Client: A lysine on a helix of my target, the ATP-binding protein of an ABC transporter, meets an aspartate of my starting nanobody. What does the site around it want?

Target: MIQTLKTDGGVKMGEMLKVKNLHVSVEGRKVLEDINFSMDYGEIAVLFGPNGAGKTTFIMTLMGFPKYKIEKGKIIFKGVDVTHMDVSERAKLGMGISFQRPPVVRGVSLKKLLNIVGNGIKEEEILQYAEKLNLISHLDRDVNDGFSGGEVKRAELLQLLMQKPELVFIDEPESGVDLENIVLIGEITNQLLGRGQRIKDPKKSAIIITHTGYILDYINADKGYILLNGKLQCRGNPRDILSEIKKNGYRRCFTCQ

Starting nanobody: QVQLVESGGGLVQAGGSLRLSCAASGRTSSINIMGWFRQAPGKERESVAAIDVSDGDTHYADSVKGRFTISRDNSKNTVYLQMNSLKPEDTAVYYCAAIIIHPYIAGYVDQYWGQGTQVTVSS

The predicted pose of the binder on its target:
Amino acid sequence: MIQTLKTDGGVKMGEMLKVKNLHVSVEGRKVLEDINFSMDYGEIAVLFGPNGAGKTTFIMTLMGFPKYKIEKGKIIFKGVDVTHMDVSERAKLGMGISFQRPPVVRGVSLKKLLNIVGNGIKEEEILQYAEKLNLISHLDRDVNDGFSGGEVKRAELLQLLMQKPELVFIDEPESGVDLENIVLIGEITNQLLGRGQRIKDPKKSAIIITHTGYILDYINADKGYILLNGKLQCRGNPRDILSEIKKNGYRRCFTCQ
Amino acid sequence: QVQLVESGGGLVQAGGSLRLSCAASGRTSSINIMGWFRQAPGKERESVAAIDVSDGDTHYADSVKGRFTISRDNSKNTVYLQMNSLKPEDTAVYYCAAIIIHPYIAGYVDQYWGQGTQVTVSS
């Protein structure tokens, strides 16, 4: 696997995601310019950057949401050009997403949604995960209606556990979550990504957006990136980048490689 | 896009009956759930009844159980709300809703709403 590496022009063996020269606009405004990004199977990447830098636009574009118009470039996922595929087609290939602000879905119970997303999953498995996430009492309630920030995040994780994606985009998993819930969210996210107690589970891949970095105490990320002004600027060790941001802000990002 | 048009509202005396209809048009083949909500003056919009379009499974608010029945015409993309034993407290604008749950992706749901139809129950 690792011995057949081609570095020029093509998709490399072991490369799960390749983003080439991506330009993205939202409602006519250019948000991302010339993004080049790649990641291997089983890799966890962390995306840093100030609010408004385009971090959410990046993961939403990768997921195929039509509001995020691709002006130029290509997205290759698992060797397939997905640039023009819709959200459901990309999800079927193994992409998943957790939103920063998931919608309230009136008229649909959490249990009903889990059954549809899980497609053939046994009710016993739904109940086991719901119990782990302290969501048993929420199963008969409308999705996210009246849920606290922590409950919303746990409900999204439960849905992702049913979906079982191979590449997951996670937007600020620690946002609006108290200390006790962040530990649980970290544990379950590790399980989702094949890094739980079952060592033999295949490692899954993720791109995680974080501002605070608290989630990094619970999830081992392999690479960190800084997104500034719609451009991907820096790459390095996630904890080193976070430490630099905490000490000096983003002003040093142009010297990173 | 899905468009929803309600009909059948009106004025009725307490104890009477009304039947609401909601016709769906547009990309209706993807609809998973159809349902009825209501909003009385000064109150928040609340769920009344819902039906899963694939298997016919139904849910009702406690305040309407035994009095209201949701049903679906399999051939017409239309749902109905049969409202019996109406009370003044049932007075509200009734909204039809359609829910599309996108397959294979957690958290991606589209929700569509009708314009609403007035139901007034007089004593």
């Amino acid at each position: 696997m690792i011995q057949t590496l081609k570095t020029d022009g093509g998709v490399k063996m072991g490369e799960m995601l390749k983003v080439k020269n991506l330009h993205v606009s939202v409602e006519g405004r250019k948000v991302l310019e010339d993004i080049n990004f790649s990641m291997d199977y089983g890799e966890i990447a962390v995306l840093f950057g100030p609010n408004g830098a385009g971090k959410t636009t990046f993961i939403m574009t990768l997921m195929g949401f039509p509001k995020y118009k691709i002006e130029k470039g290509k997205i290759i996922f698992k060797g397939v050009d997905v640039t023009h595929m819709d959200v459901s087609e990309r999800a079927k290939l193994g992409m998943g997403i957790s939103f920063q602000r998931p919608p309230v879905v009136r008229g649909v119970s959490l249990k009903k949604l889990l059954n549809i997303v899980g497609n053939g999953i046994k009710e016993e498995e739904i109940l086991q995960y719901a119990e782990k996430l302290n969501l048993i009492s929420h199963l008969d309630r409308d999705v996210n209606d009246g849920f606290s920030g922590g409950e919303v995040k746990r409900a999204e994780l439960l849905q992702l556990l049913m979906q079982k994606p191979e590449l997951v985009f996670i937007d600020e998993p620690e946002s609006g979550v108290d200390l006790e819930n962040i530990v649980l969210i970290g544990e379950i996210t590790n399980q989702l990504l094949g890094r739980g107690q079952r060592i033999k589970d295949p490692k899954k891949s993720a791109i995680i957006i974080t501002h605070t970095g608290y989630i990094l105490d619970y999830i081992n990320a392999d690479k960190g990136y800084i997104l500034l002004n719609g451009k991907l600027q820096c790459r390095g060790n996630p904890r080193d980048i976070l430490s630099e941001i905490k000490k000096n802000g983003y002003r040093r990002c142009f010297t990173c490689q | 896009q899905v468009q929803l048009v309600e009909s059948g509202g009106g004025l009725v005396q307490a104890g009477g009956s009304l039947r609401l209809s909601c016709a769906a048009s547009g990309r209706t083949s993807s609809i998973n759930i159809m349902g009825w909500f209501r909003q009385a003056p000064g109150k928040e919009r609340e769920s009344v009844a819902a039906i899963d379009v694939s298997d016919g499974d139904t849910h009702y608010a406690d305040s309407v159980k035994g009095r209201f029945t949701i049903s679906r015409d399999n051939s017409k993309n239309t749902v109905y709300l049969q409202m019996n034993s109406l009370k003044p407290e049932d007075t509200a604008v009734y909204y039809c809703a359609a829910i599309i749950i996108h397959p294979y992706i957690a958290g991606y749901v589209d929700q569509y709403w009708g314009q609403g139809t007035q139901v007034t129950v007089s004593s």

Consultant: All structures and binding changes here are computed predictions rather than observations. Numbering runs sequentially along each chain, not by an antibody scheme. Your pair is a salt bridge between target K112 and binder D52, in CDR2. Most other contacts come from CDR3, which lies against nonpolar target residues such as V87, V108 and I116.

Client: Does Q111Y, in CDR3, strengthen or weaken the complex?

Consultant: It strengthens the predicted complex greatly and becomes the running best. The glutamine hydrogen-bonds to the backbone of target V104 and rests against V105; the tyrosine bonds to the backbone of target R106 instead. Binder A106 loses contacts, but packing grows at target K112 and V108, so the benefit may involve the whole binder settling differently.

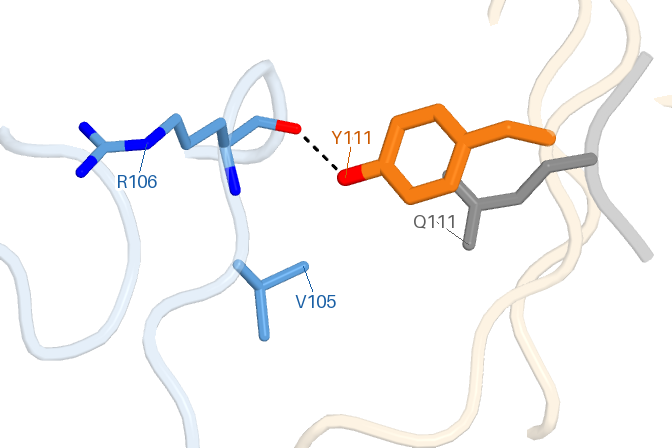
Q111Y beside target V105 and R106, with the old side chain gray, the new one orange and target residues blue. In every panel, a dashed line is a polar contact in that particular model; the text goes by what most predictions agree on, which may be fewer bonds.

Client: Should D52Y/P103E/G107F be considered a downgrade from the running best?

Consultant: Yes, a large predicted downgrade. In CDR3, E103 makes little contact, like the proline, while F107 reaches a broad target patch including P102, V143 and E156. Binder Y52 still touches target K112 but cannot form the salt bridge. That loss is a plausible cause, though the mutations aren't separated.

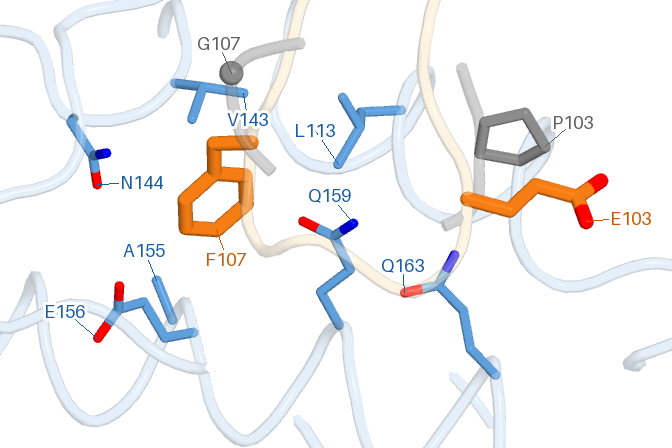
G107F and P103E with target L113, V143, E156, Q159 and Q163.

Client: Does the I101L design, altered in CDR3, retain less affinity than the running best?

Consultant: No, its predicted affinity is about the same, and isoleucine stays. Both isomers lie against target V108, L113 and I116, a greasy patch that seems to accept either shape in this design.

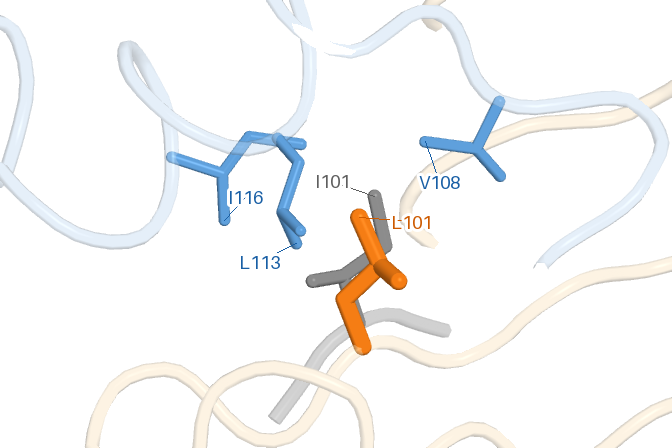
I101L with target V108, L113 and I116.

Client: Explain what H59Y, in CDR2, does to binding.

Consultant: It severely impairs predicted binding. The histidine sits against target S109 and hydrogen-bonds to D142. The longer tyrosine may not fit that polar arrangement, but the design has no reliable placement from which to read new contacts.

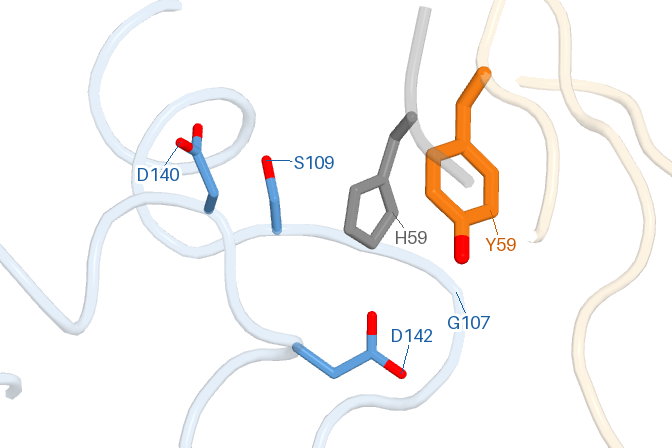
H59Y with target G107, S109, D140 and D142.

Client: Does H102F, in CDR3, make a better or a worse binder?

Consultant: Neither; it is predicted to stay comparable and isn't kept. The histidine's hydrogen bond to target S88 gives way to a glancing touch, suggesting that this bond contributes little.

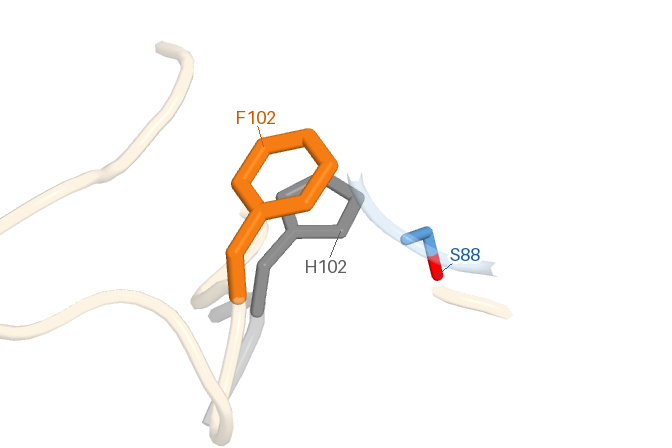
H102F with target S88.

Client: Is binding diminished in the D57R/I99S/I105F design?

Consultant: Yes, sharply in the prediction, and its bound position is uncertain. Beforehand, D57 in CDR2 forms a salt bridge with target K112, while in CDR3, I99 meets target V108 and I105 meets target V87 and F99. Charge repulsion, lost hydrophobic packing and crowding are all possible, and none can be singled out.

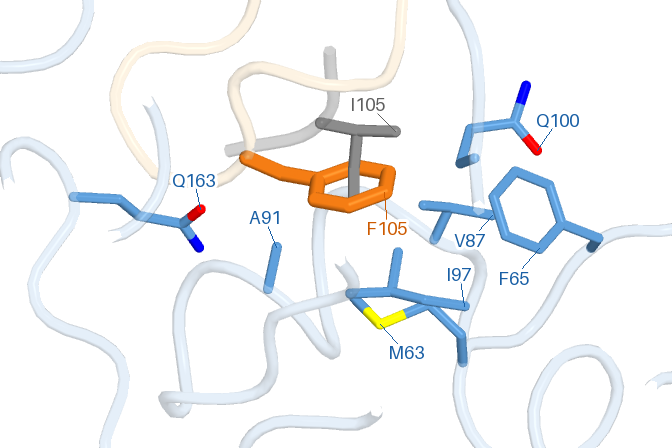
I105F with target M63, F65, V87, A91 and I97.

Client: Does D52E strengthen or weaken the complex?

Consultant: It weakens the modelled complex greatly, leaving no trustworthy arrangement. Glutamate keeps the charge but adds a methylene, so I infer that the aspartate's pairing with target K112 depends on reach as well as charge.

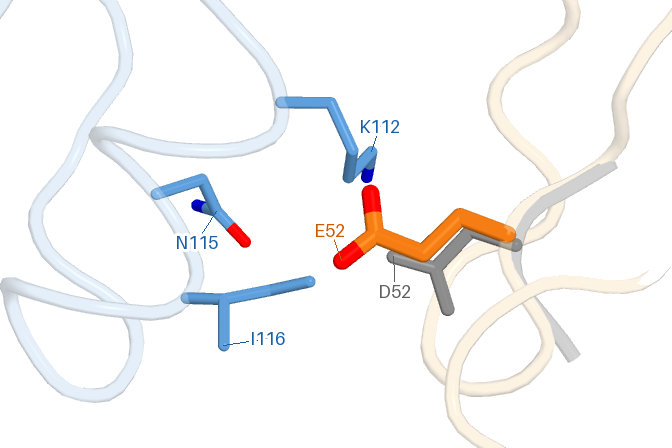
D52E, overlaid on the earlier pose, with target K112, N115 and I116.

Client: Is S54R/H102F/G107Y a downgrade from the running best?

Consultant: No, a predicted upgrade, and all three mutations carry forward. Position 54, in CDR2, has no lasting contact either way, and F102 trades a hydrogen bond for packing against target S88. Where glycine only grazes the target, Y107 spreads over its F99, P102, P103, V105, V143 and E156. Filling that largely nonpolar space is an attractive explanation, but no design isolates it.

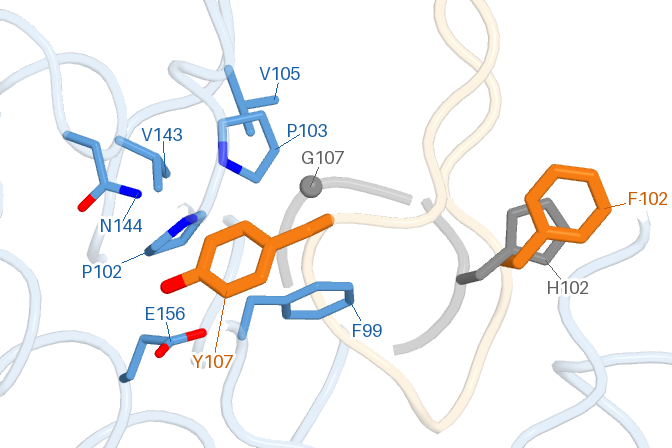
G107Y and H102F with target F99, P102, P103, V105, V143 and E156.

Client: On this background, does I101L retain less affinity?

Consultant: No, it is predicted to hold more and becomes the running best. Leucine touches target V108 and I116 just as isoleucine does, so local contacts don't explain the gain. Elsewhere some packing is lost, while binder P103 reaches target N119 and binder Y104 gains hydrogen bonds to target V117 and N119. Given the earlier tie, leucine's value apparently depends on its surroundings.

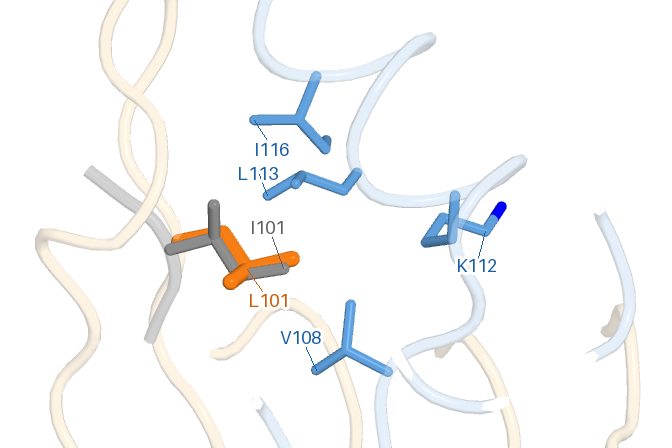
I101L with target V108, K112, L113 and I116.

Client: What does Y104F, in CDR3, do to binding?

Consultant: It leaves computed binding essentially unchanged, so tyrosine stays. The hydroxyl's bond to target N119 disappears, but the ring still lies against target A91, K92 and N119, and the backbone hydrogen bonds survive. Those probably matter more.

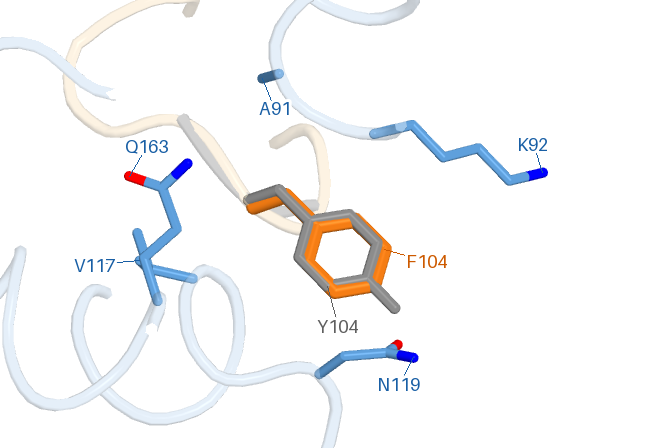
Y104F with target A91, K92, V117, N119 and Q163.

Client: Would you judge the reversion F102H a better or a worse binder?

Consultant: Neither; the prediction is comparable, and phenylalanine remains. Its packing against target S88 becomes a light brush of histidine against S88 and I116. Close contact here appears dispensable.

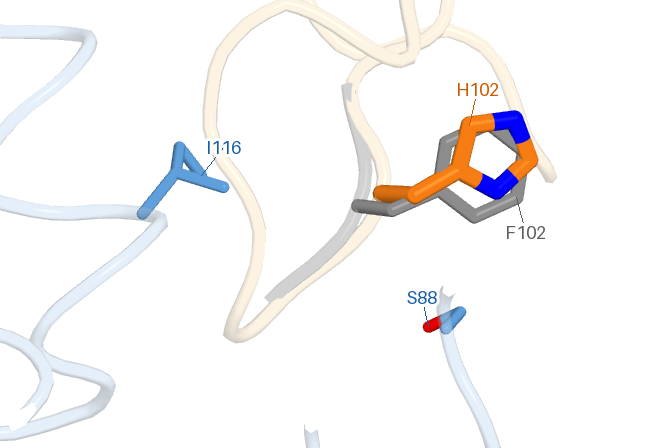
F102H with target S88 and I116.

Client: Is binding diminished with D55Y/D57W/F102R?

Consultant: No, predicted binding is enhanced, making this the running best. Both CDR2 aspartates give up salt bridges to target K112, although binder D52 keeps its own. W57 lies across target K111, K112, N115 and E123 and hydrogen-bonds to E123, while binder Y55 and R102 make only faint contacts. A broad indole suits the hydrocarbon stems of lysines, which may explain the gain, but the credit belongs to the set.

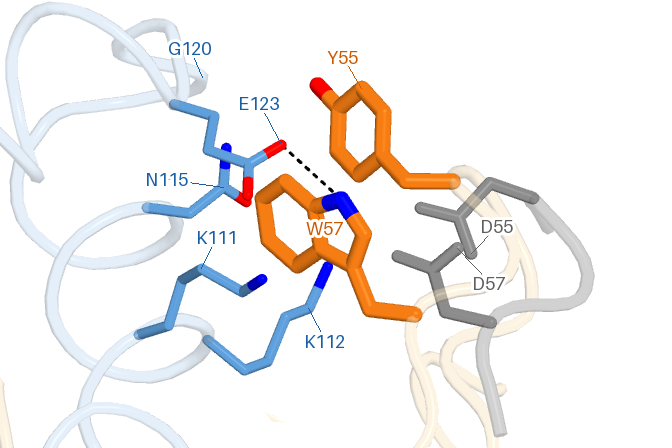
D57W and D55Y with target K111, K112, N115, G120 and E123.

Client: Does Y111V strengthen or weaken the complex?

Consultant: It weakens the predicted complex greatly, and the binder can't be placed with confidence. Valine is short and has no polar side-chain group, so it presumably cannot replace tyrosine's hydrogen bond to the backbone of target R106.

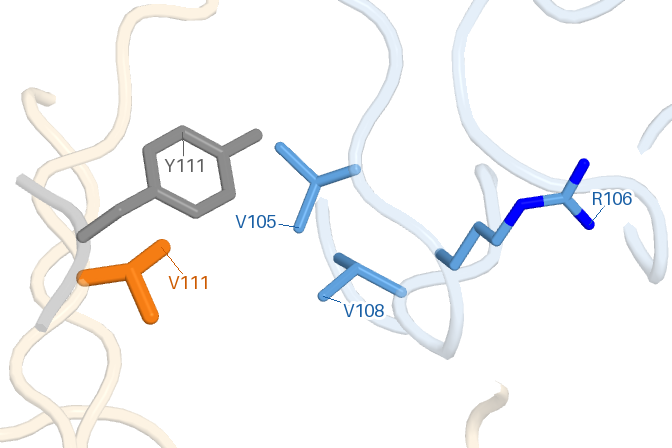
Y111V with target V105, R106 and V108.

Client: Should I count R102H as a downgrade?

Consultant: No, it is essentially a lateral move in the prediction, and arginine stays. Both residues skim target S88 and I116. Arginine also brushes target D86, but that nearby negative charge seems to offer little advantage.

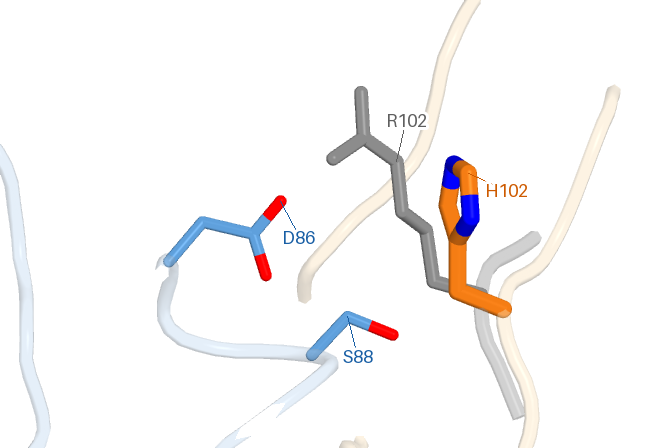
R102H with target D86 and S88.

Client: Does the reversion Y111Q retain less affinity than the running best?

Consultant: Yes, far less is expected, with no dependable bound structure. Glutamine can form hydrogen bonds, as it does in the starting design, so polarity alone seems insufficient. Tyrosine's rigid reach toward the backbone of target R106 may be what counts.

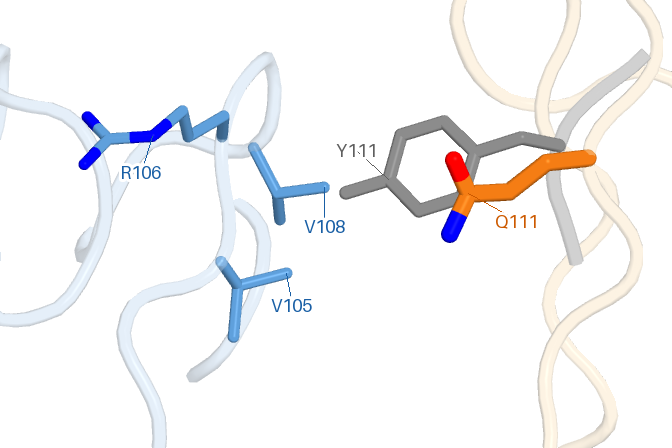
Y111Q, overlaid on the earlier pose, with target V105, R106 and V108.

Client: Explain what Y104F does in the present design.

Consultant: It again leaves predicted binding about the same and isn't adopted. The hydrogen bond to target N119 goes, while ring packing and backbone bonds to target I116 and Q163 persist. The hydroxyl looks optional in both backgrounds.

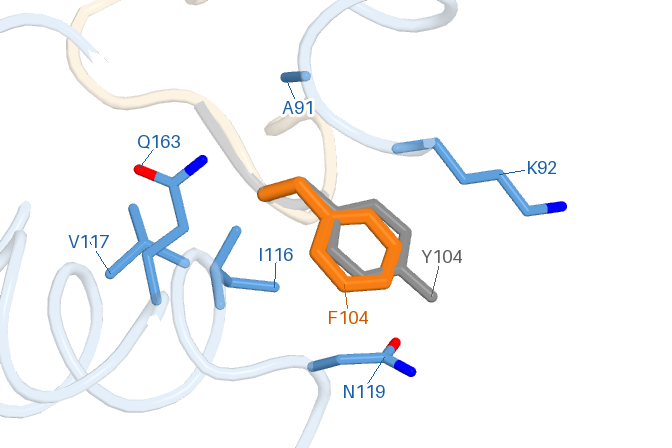
Y104F with target A91, K92, I116, N119 and Q163.

Client: Does I105V, in CDR3, turn this into a better or a worse binder?

Consultant: Neither; modelled binding stays comparable, and isoleucine is retained. The smaller valine keeps the contact with target V87 and adds target S88, so either branched hydrophobic residue appears adequate.

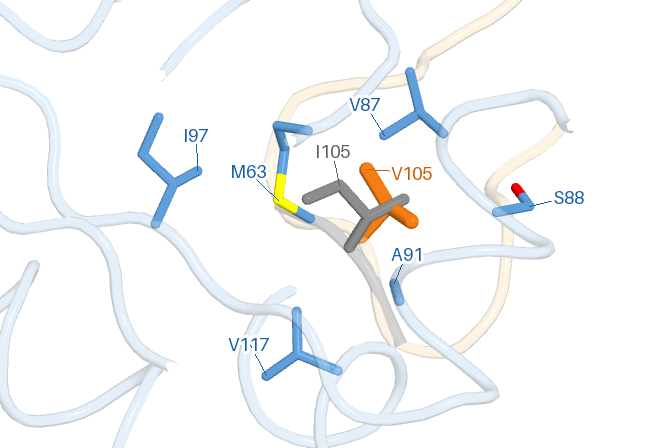
I105V with target M63, V87, S88 and A91.

Client: Which design is best overall?

Consultant: The one carrying S54R/D55Y/D57W/I101L/H102R/G107Y/Q111Y. It is predicted to bind far better than the start, with a confidently modelled interface.

Its sequence: QVQLVESGGGLVQAGGSLRLSCAASGRTSSINIMGWFRQAPGKERESVAAIDVRYGWTHYADSVKGRFTISRDNSKNTVYLQMNSLKPEDTAVYYCAAIILRPYIAYYVDYYWGQGTQVTVSS

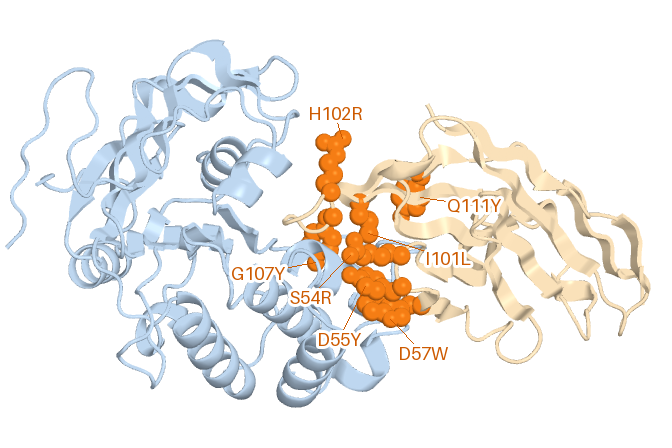
The whole final complex, with the target pale blue, the binder pale orange and side chains that differ from the start as orange spheres.

Client: So what does this target want from a binder?

Consultant: The predictions most clearly favor tyrosine at binder position 111, reaching the backbone of target R106; aspartate at 52, paired with target K112; and histidine at 59, bonded to target D142. They also favor designs with W57 along the target's K112 helix and Y107 in the patch around target F99 and P102, though each arrives with other mutations.

Leucine suits binder position 101, against target V108 and I116, with an advantage that depends on context. Position 104 accepts tyrosine or phenylalanine, 105 isoleucine or valine, and 102 histidine, phenylalanine or arginine.

The predictions argue against lengthening binder D52, putting tyrosine at 59, or using valine or glutamine at 111. They also disfavor D52Y/P103E/G107F and D57R/I99S/I105F as combinations, each of which removes an acidic partner of target K112, although the favored D55Y/D57W/F102R shows that some of those partners can be replaced.